# Editing a nanobody against elongation factor Ts

The target was translation elongation factor Ts from Paenibacillus, possibly a single domain of it.

Target sequence: MTETVNESMNLTDTIELINRYQEIFSRQVKQAYQLGELDEAAYRKFMSESCLLEDIDEINGHFYDMFGQLVDYLQDRLSERIIKEAEFIENIGKDNPKYKEAMQKYDVLCNQLRASVERGRERENNE

Starting nanobody, numbered sequentially along the chain: QVQLVESGGGVVQPGRSLRLSCAASGSTSGILLMGWYRQAPGKQRELVASILVGISRTNYADSVKGRFTISRDNSKNTMYLQMNSLKPEDTAVYYCYALRYSEDSSGTTTYRLYWGQGTQVTVSS

Folding the sequences together gives this model.
Amino acid sequence: MTETVNESMNLTDTIELINRYQEIFSRQVKQAYQLGELDEAAYRKFMSESCLLEDIDEINGHFYDMFGQLVDYLQDRLSERIIKEAEFIENIGKDNPKYKEAMQKYDVLCNQLRASVERGRERENNE
Amino acid sequence: QVQLVESGGGVVQPGRSLRLSCAASGSTSGILLMGWYRQAPGKQRELVASILVGISRTNYADSVKGRFTISRDNSKNTMYLQMNSLKPEDTAVYYCYALRYSEDSSGTTTYRLYWGQGTQVTVSS
């Protein structure tokens, strides 16, 4: 029994985590200032480091754009690969020894596309 | 058992617009993806645009981005390609396609790819 669960965050989870850290940090700085634990100069300094969090926020927004572009790119390549595989299957026919392997590859690609669409539908419904 | 019927092709001058339509009929439930490919004489077939059915996600080839817009009318099972600022390089036969899934009683999923007959678009003076 050696199953290892390698939990890697996808891009969406990473962006959500960054956003949560930005919110927590900014809240702590504002709280400390309201409590008088930071003078005006210190408050400006830490709100400027919240600009680092705004830089992370800009990076976070950039990641959303790049993640969206990557997903679109992969879906286009997935669509192209599906069509190429379908043409290959049609050209070789059912009697060819490679038919079974080609159909399995085709099914995997189509399942990947369907899973991507279903995830997208869930996100639109859960806004 | 999906039939795809293209319309809207023709001959136009550079800089003009055309709107292609692809009407899907038959067993249209389970259509996952629709789109347009084009093939110019002596060239490889290339993707033009695609749309995922049921979500607001579209994609375009770089050569048409900003000029072409794909859309779908769910109530009519019809996909459109609005082609603006047409160039001679856009001259090709345009094919619509649809990928449809269905499940048998055992839950096994089957995927079918359907193609239209093609419609000619010619951009020349």

All structures and binding outcomes described here were predicted by computation, and none was measured.

## Tyr101Phe

The binder's Tyr101, in CDR3, lay against the target's Arg114. With Tyr101Phe, the binder was predicted to bind about as avidly as its parent, the starting design, which was retained. Phenylalanine kept the contact, suggesting that the hydroxyl added little.

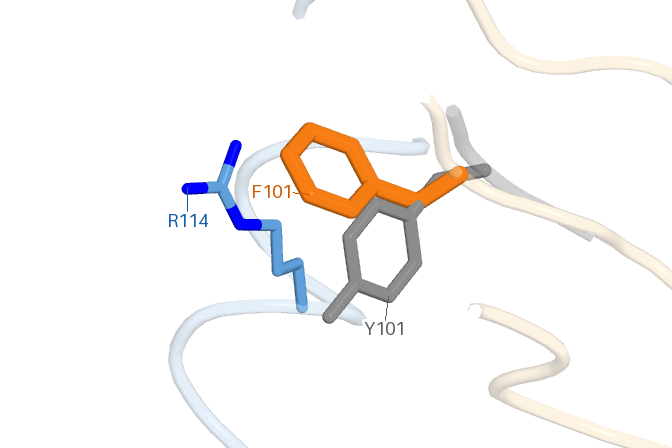
Tyr101Phe beside target Arg114, with the old side chain gray, the new one orange and target residues blue. Throughout, dashed lines are the polar contacts of just the one model drawn; only those that persist from model to model count as bonds in the text.

## Arg57Lys and Tyr97Leu

In CDR2, Arg57 touched and hydrogen-bonded to target Gln75, while Tyr97 in CDR3 rested on target Ile83. Together, Arg57Lys and Tyr97Leu helped predicted binding, and this candidate became the parent.

Lys57 stayed against Gln75, hydrogen-bonded to the backbone of target Asp72 and formed a salt bridge with target Asp76. Leu97 still met Ile83. Some contacts elsewhere lapsed, including a hydrogen bond from binder Val53's backbone to target Arg121. Lysine may have suited the acidic patch better, but neither edit was tested alone.

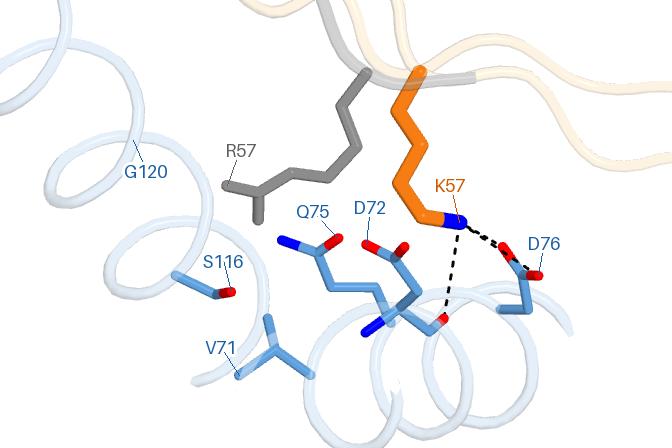
Arg57Lys with target Asp72, Gln75 and Asp76.

## Thr110Ile

The binder's Thr110, in CDR3, had no persistent contact with the target. The candidate carrying Thr110Ile showed essentially no change in predicted affinity, so the parent stood. Isoleucine found no steady partner either, which probably explained the indifference.

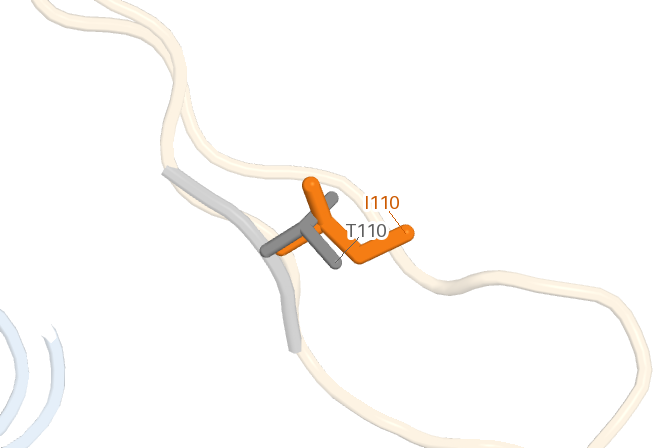
Thr110Ile, with no target residue near enough to draw.

## Ile55Glu and Lys57Arg

Ile55 in CDR2 sat against target Val117 and Gly120, and Lys57 engaged target Asp72, Gln75 and Asp76. Carrying Ile55Glu and Lys57Arg, the binder formed a far weaker modelled interaction than the parent, and both edits were dropped.

Glu55 only grazed the helix, and Arg57 was left with a salt bridge to Asp72. A carboxylate seemed ill suited to a nonpolar spot near target Glu124, though either edit could have contributed.

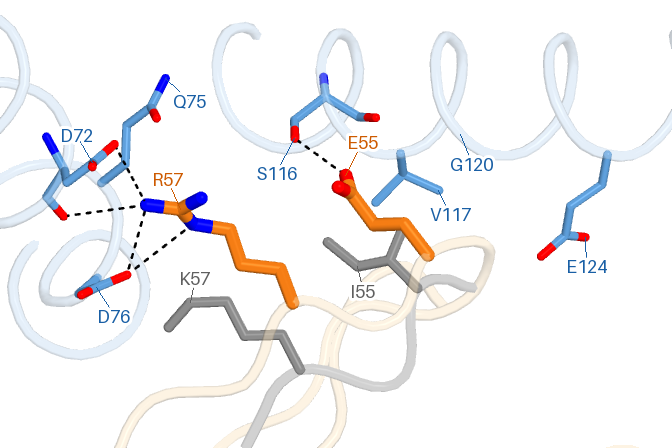
Ile55Glu and Lys57Arg with target Asp72, Gln75, Asp76, Val117, Gly120 and Glu124.

## Tyr111Gln and Arg112Lys

Tyr111 in CDR3 nestled against target Tyr106, Cys110 and Asn111, hydrogen-bonding to Asn111 and Arg114 and making a backbone hydrogen bond with Tyr106. Its neighbour Arg112 just brushed Tyr106. Tyr111Gln with Arg112Lys strongly disfavored binding in the prediction and was not kept.

Gln111 preserved the bonds to Tyr106 and Asn111 but lost Arg114, while Lys112 remained peripheral. The missing aromatic ring was the likelier cause.

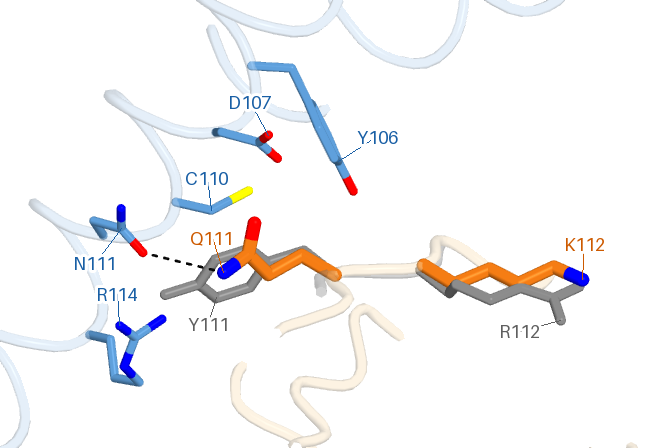
Tyr111Gln and Arg112Lys with target Tyr106, Cys110, Asn111 and Arg114.

## Leu33Tyr and Leu97Gln

Leu33 in CDR1 touched target Ser79, and Leu97 touched target Ile83. With Leu33Tyr and Leu97Gln, the binder was expected to bind less avidly than the parent, which stayed in place. Tyr33 still reached Ser79, but Gln97 hardly met Ile83. A polar amide was plausibly a poor partner for isoleucine, although the tyrosine may also have cost something.

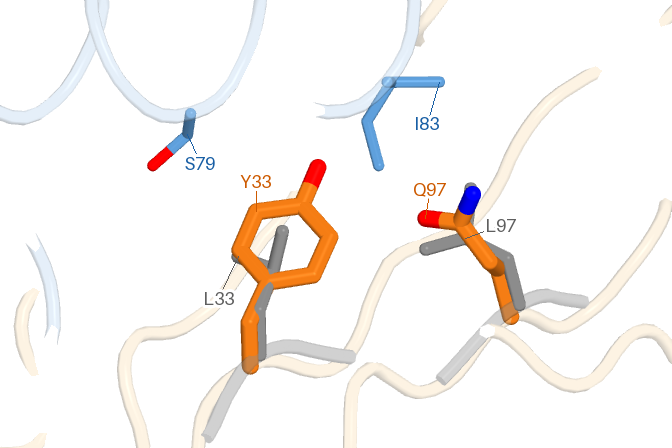
Leu33Tyr and Leu97Gln with target Ser79 and Ile83.

## Leu99Asp and Tyr111Arg

Leu99 in CDR3 leaned on target Ile82 and Cys110, beside Tyr111's site around target Tyr106. Leu99Asp with Tyr111Arg hurt predicted binding severely and was discarded. The candidate could not be placed reliably on the target, so its contacts were unknown. Putting charges into this largely nonpolar patch was presumably costly.

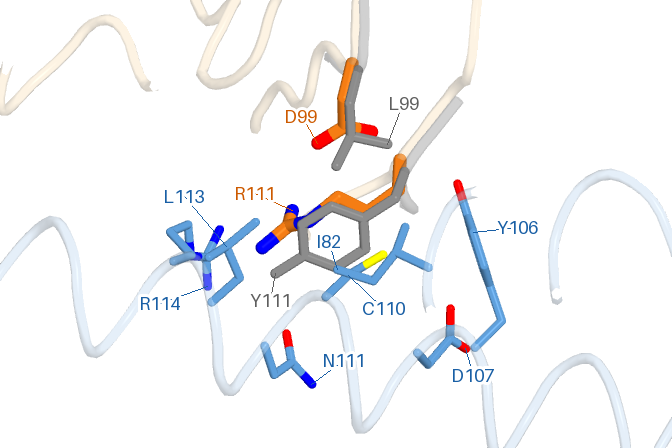
Leu99Asp and Tyr111Arg, overlaid on the parent's pose, with target Ile82, Tyr106, Cys110 and Arg114.

## Thr58His and Tyr111Ile

Thr58 in CDR2 skimmed target Asp76, whereas Tyr111 spanned target Tyr106 to Arg114. The candidate carrying Thr58His and Tyr111Ile showed a large loss of computed affinity and was set aside. No trustworthy binding arrangement emerged. Isoleucine may have been unable to replace a flat, hydrogen-bonding ring, but the histidine's share was unresolved.

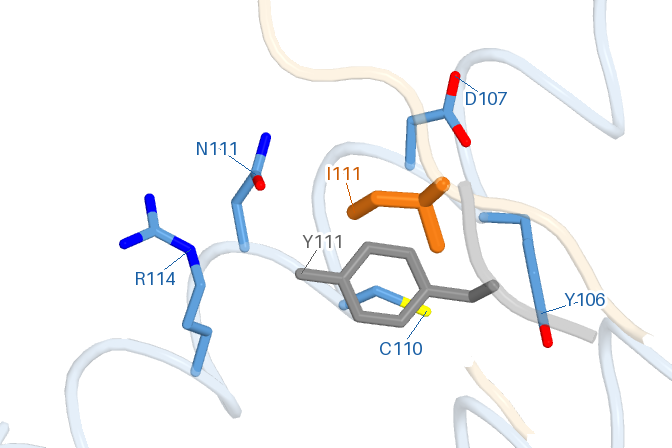
Tyr111Ile with target Tyr106, Cys110, Asn111 and Arg114.

## Leu32Tyr and Tyr101Gln

Leu32 in CDR1 fitted against target Leu113, Arg114 and Val117, and Tyr101 also lay along Arg114. With Leu32Tyr and Tyr101Gln, the predicted interaction was far weaker than the parent's, and neither edit went forward. The binder's position was too uncertain to read contacts. Crowding at position 32 or loss of the ring at 101 could each have been responsible.

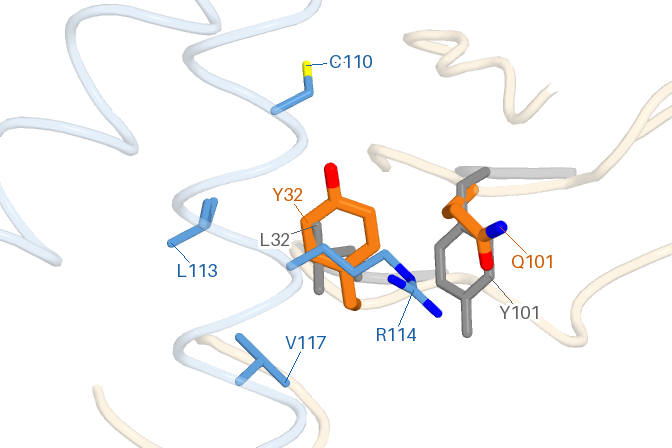
Leu32Tyr and Tyr101Gln with target Leu113, Arg114 and Val117.

## Ile55Ser and Lys57Arg

Ile55 covered target Val117 and Gly120, while Lys57 bridged target Asp72 and Asp76. Ile55Ser with Lys57Arg heavily disfavored modelled binding, leaving the parent unchanged.

Ser55 made no lasting contact, and Arg57 again paired only with Asp72. Serine was probably too small and polar to cover the patch, but the accompanying arginine again prevented a clean attribution.

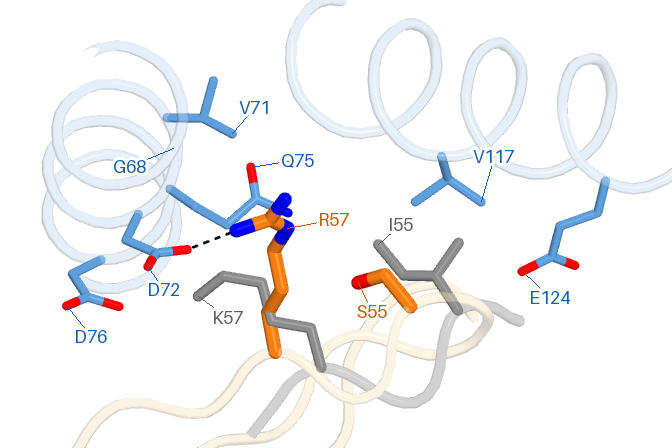
Ile55Ser and Lys57Arg with target Asp72, Gln75, Asp76 and Val117.

## Tyr111Ser

Here Tyr111, with its contacts to target Tyr106, Cys110, Asn111 and Arg114, was edited alone. The Tyr111Ser binder was predicted to bind far less avidly than the parent and was rejected. It had no dependable bound pose. This isolated the tyrosine's importance and suggested that a hydroxyl without the ring was not enough.

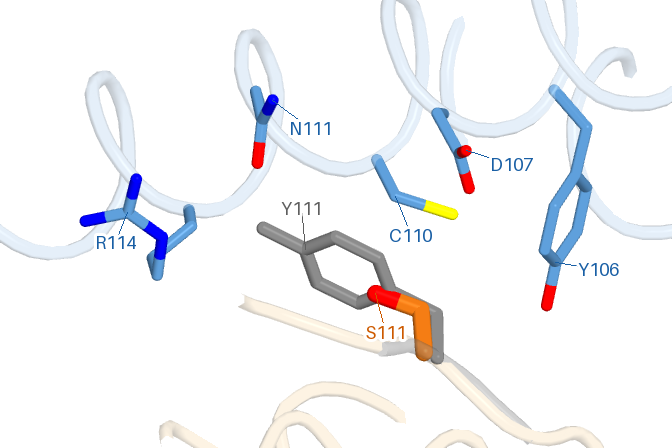
Tyr111Ser with target Tyr106, Cys110, Asn111 and Arg114.

## Leu99Val

Leu99 reached target Ile82 and Cys110. Leu99Val hurt computed binding, and the leucine stayed. Valine came only marginally into contact with those residues and target Tyr106. Being nonpolar was apparently insufficient without leucine's length.

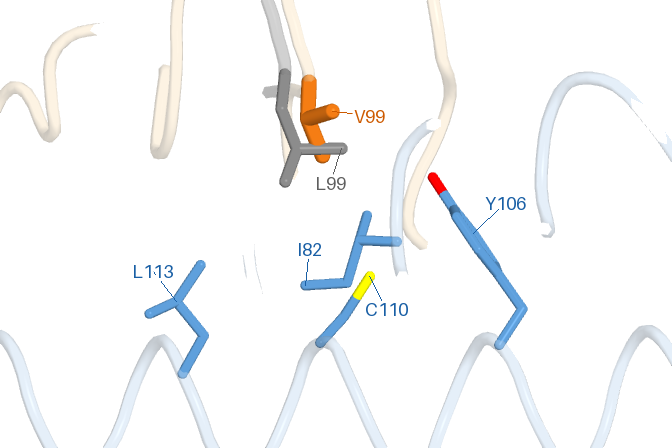
Leu99Val with target Ile82, Tyr106, Cys110 and Leu113.

## Gly30Asn and Leu113Ile

Gly30 in CDR1 had no stable target contact, and the binder's own Leu113, in CDR3, lightly touched target Ile83, Ala86 and Tyr106. The candidate with Gly30Asn and Leu113Ile showed a gain in predicted affinity and became the parent.

Ile113 settled against Ile83, while Asn30 still had no regular partner. Snugger nonpolar packing was the visible explanation, though an effect of Asn30 on its loop could not be excluded.

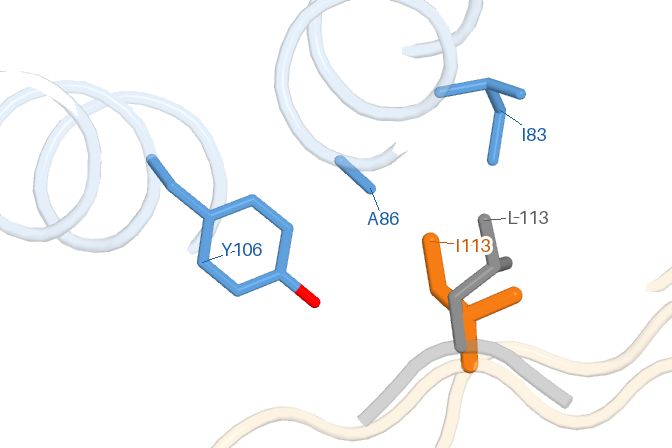
Leu113Ile with target Ile83, Ala86 and Tyr106.

## Lys57Asn

Lys57 touched target Asp72 and Gln75, bonded to the Asp72 backbone and made a salt bridge with target Asp76. Carrying Lys57Asn, the binder formed a stronger modelled interaction than the parent and replaced it.

Asn57 gave up the salt bridge but hydrogen-bonded to Gln75, Asp76 and the Asp72 backbone. The backbones of binder Ile31 and Val53 now bonded to target Arg121, and Ile55 regained target Glu124, although Leu32 lost target Leu113. The short amide may have let CDR2 seat better, with hydrogen-bond geometry mattering more than charge.

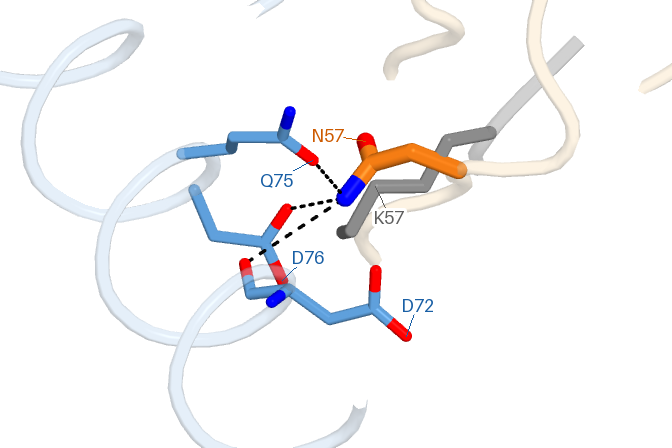
Lys57Asn with target Asp72, Gln75 and Asp76.

## Leu52Tyr and Asn59Gln

In CDR2, Leu52 contacted target Gln75, Leu113 and Val117, while Asn59 rested on target Asp76 and hydrogen-bonded to target Glu80. Leu52Tyr with Asn59Gln had a roughly neutral influence on predicted binding, so the parent remained.

Tyr52 added hydrogen bonds to target Asp76, Ser79 and the backbone at Gln75 and Asp76, and Gln59 also bonded to Ser79. However, binder Leu33, Leu47 and Ile55 lost their contacts with target Ser79, Glu80 and Val117, respectively. The polar gains may simply have offset the lost packing.

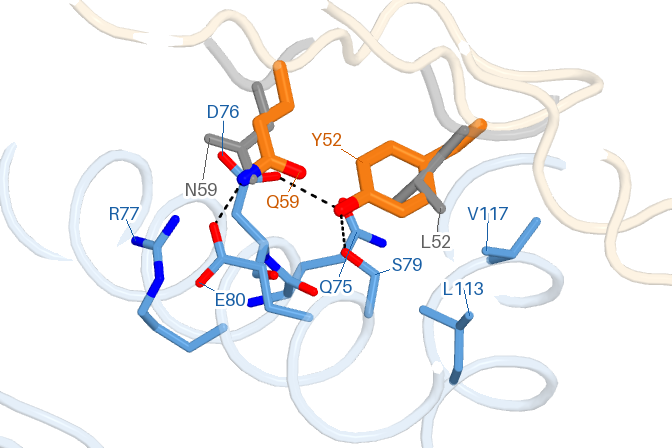
Leu52Tyr and Asn59Gln with target Gln75, Asp76, Ser79, Glu80, Leu113 and Val117.

## Ile55Arg

Ile55 now lay across target Val117, Gly120, Arg121 and Glu124. With Ile55Arg, the binder was expected to bind far less avidly than the parent, and the edit was dropped.

Arg55 formed a salt bridge with target Asp72 but came near the like-charged target Arg123. Despite some new packing elsewhere, the backbone bonds from binder Ile31 to Arg121 and binder Ser56 to Glu124 disappeared. Read alongside the glutamate and serine candidates, this pointed to a need for compact nonpolar bulk.

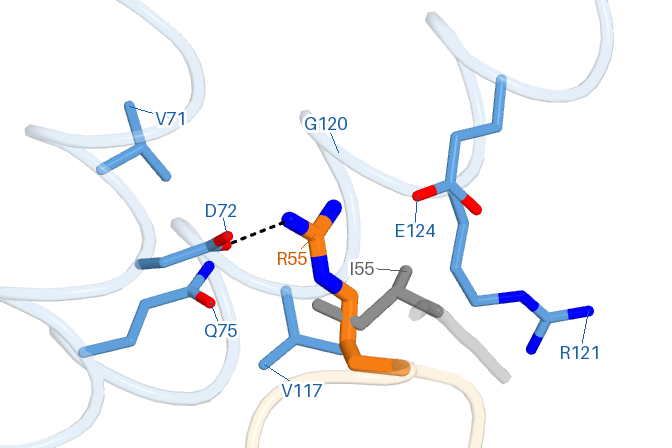
Ile55Arg with target Asp72, Val117, Gly120, Arg121 and Glu124.

## Glu103Gly

Glu103 in CDR3 had formed a salt bridge with target Arg114 in the starting design, but barely reached it in this parent. Glu103Gly neither helped nor hurt predicted binding appreciably and was not adopted. Glycine made no steady contact, so the glutamate had probably been contributing little.

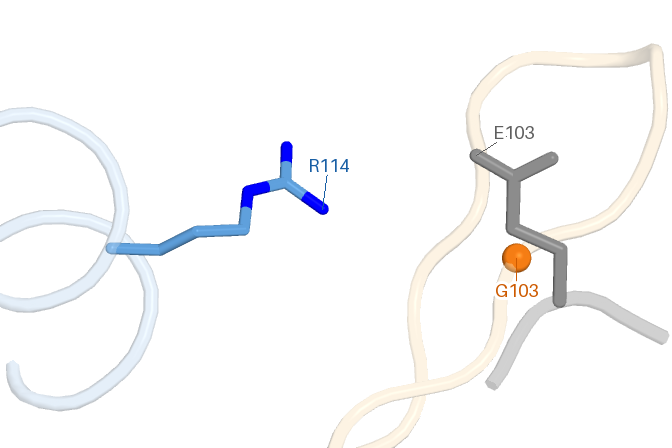
Glu103Gly with target Arg114.

## Tyr111Met and Ile113Leu

Tyr111 lay against target Tyr106, Cys110, Asn111 and Arg114, and Ile113 against target Ile83. The candidate with Tyr111Met and Ile113Leu showed a large loss of predicted affinity and was discarded.

Met111 kept much of the packing and the backbone bond to Tyr106 but lost Asn111 entirely. Leu113 still touched Ile83. Losing the tyrosine seemed the main cause, given the earlier candidates, though the reversion may have added to it.

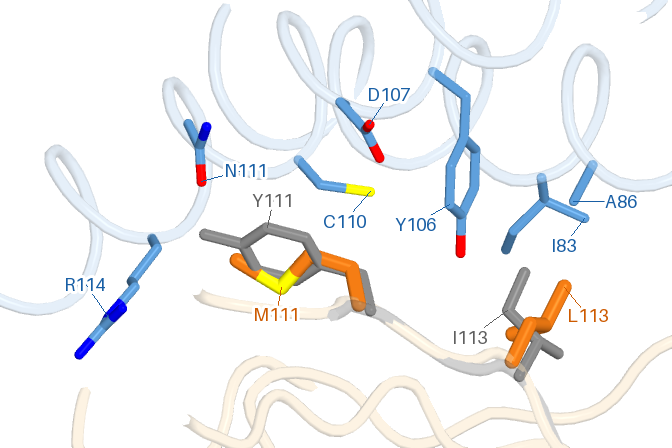
Tyr111Met and Ile113Leu with target Ile83, Tyr106, Cys110, Asn111 and Arg114.

## The final design and what the target favored

The best design was the Lys57Asn candidate, which differed from the start by Gly30Asn, Arg57Asn, Tyr97Leu and Leu113Ile. It was predicted to bind far better than the starting nanobody, with a confidently modelled interface.

Final sequence: QVQLVESGGGVVQPGRSLRLSCAASGSTSNILLMGWYRQAPGKQRELVASILVGISNTNYADSVKGRFTISRDNSKNTMYLQMNSLKPEDTAVYYCLALRYSEDSSGTTTYRIYWGQGTQVTVSS

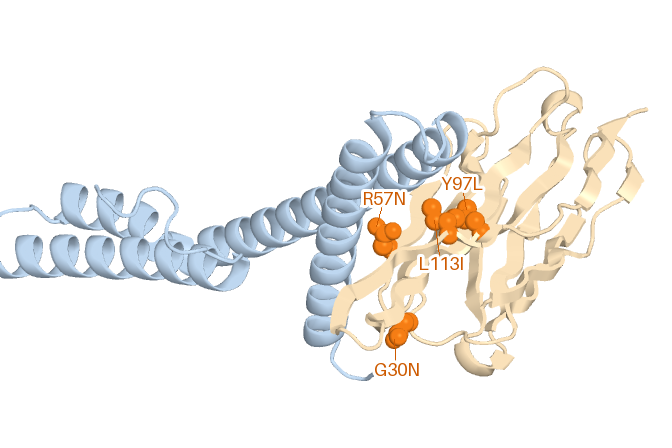
The final complex, with the target pale blue, the binder pale orange and side chains that differ from the start as orange spheres.

The predictions favored nonpolar packing along the target's helices, supported by well-placed hydrogen bonds. On the binder, they preferred tyrosine at 111, for the surface from target Tyr106 to Arg114; leucine at 99, long enough to reach target Ile82 and Cys110; and isoleucine at 55, over target Val117 and Gly120. At 57, a short neutral amide suited target Asp72, Gln75 and Asp76 better than lysine did.

Paired edits gave more tentative support to binder Leu32, and to Leu97 and Ile113, with the latter and framework Tyr37 and Trp115 surrounding target Ile83 in the final model. Either tyrosine or phenylalanine served at 101, while the edits tried at 103 and 110 made little difference.

The predictions argued against replacing Tyr111, shortening Leu99, or putting polar or charged side chains at 55. Extra salt bridges and hydrogen bonds brought no predicted benefit when they came at the expense of nonpolar packing.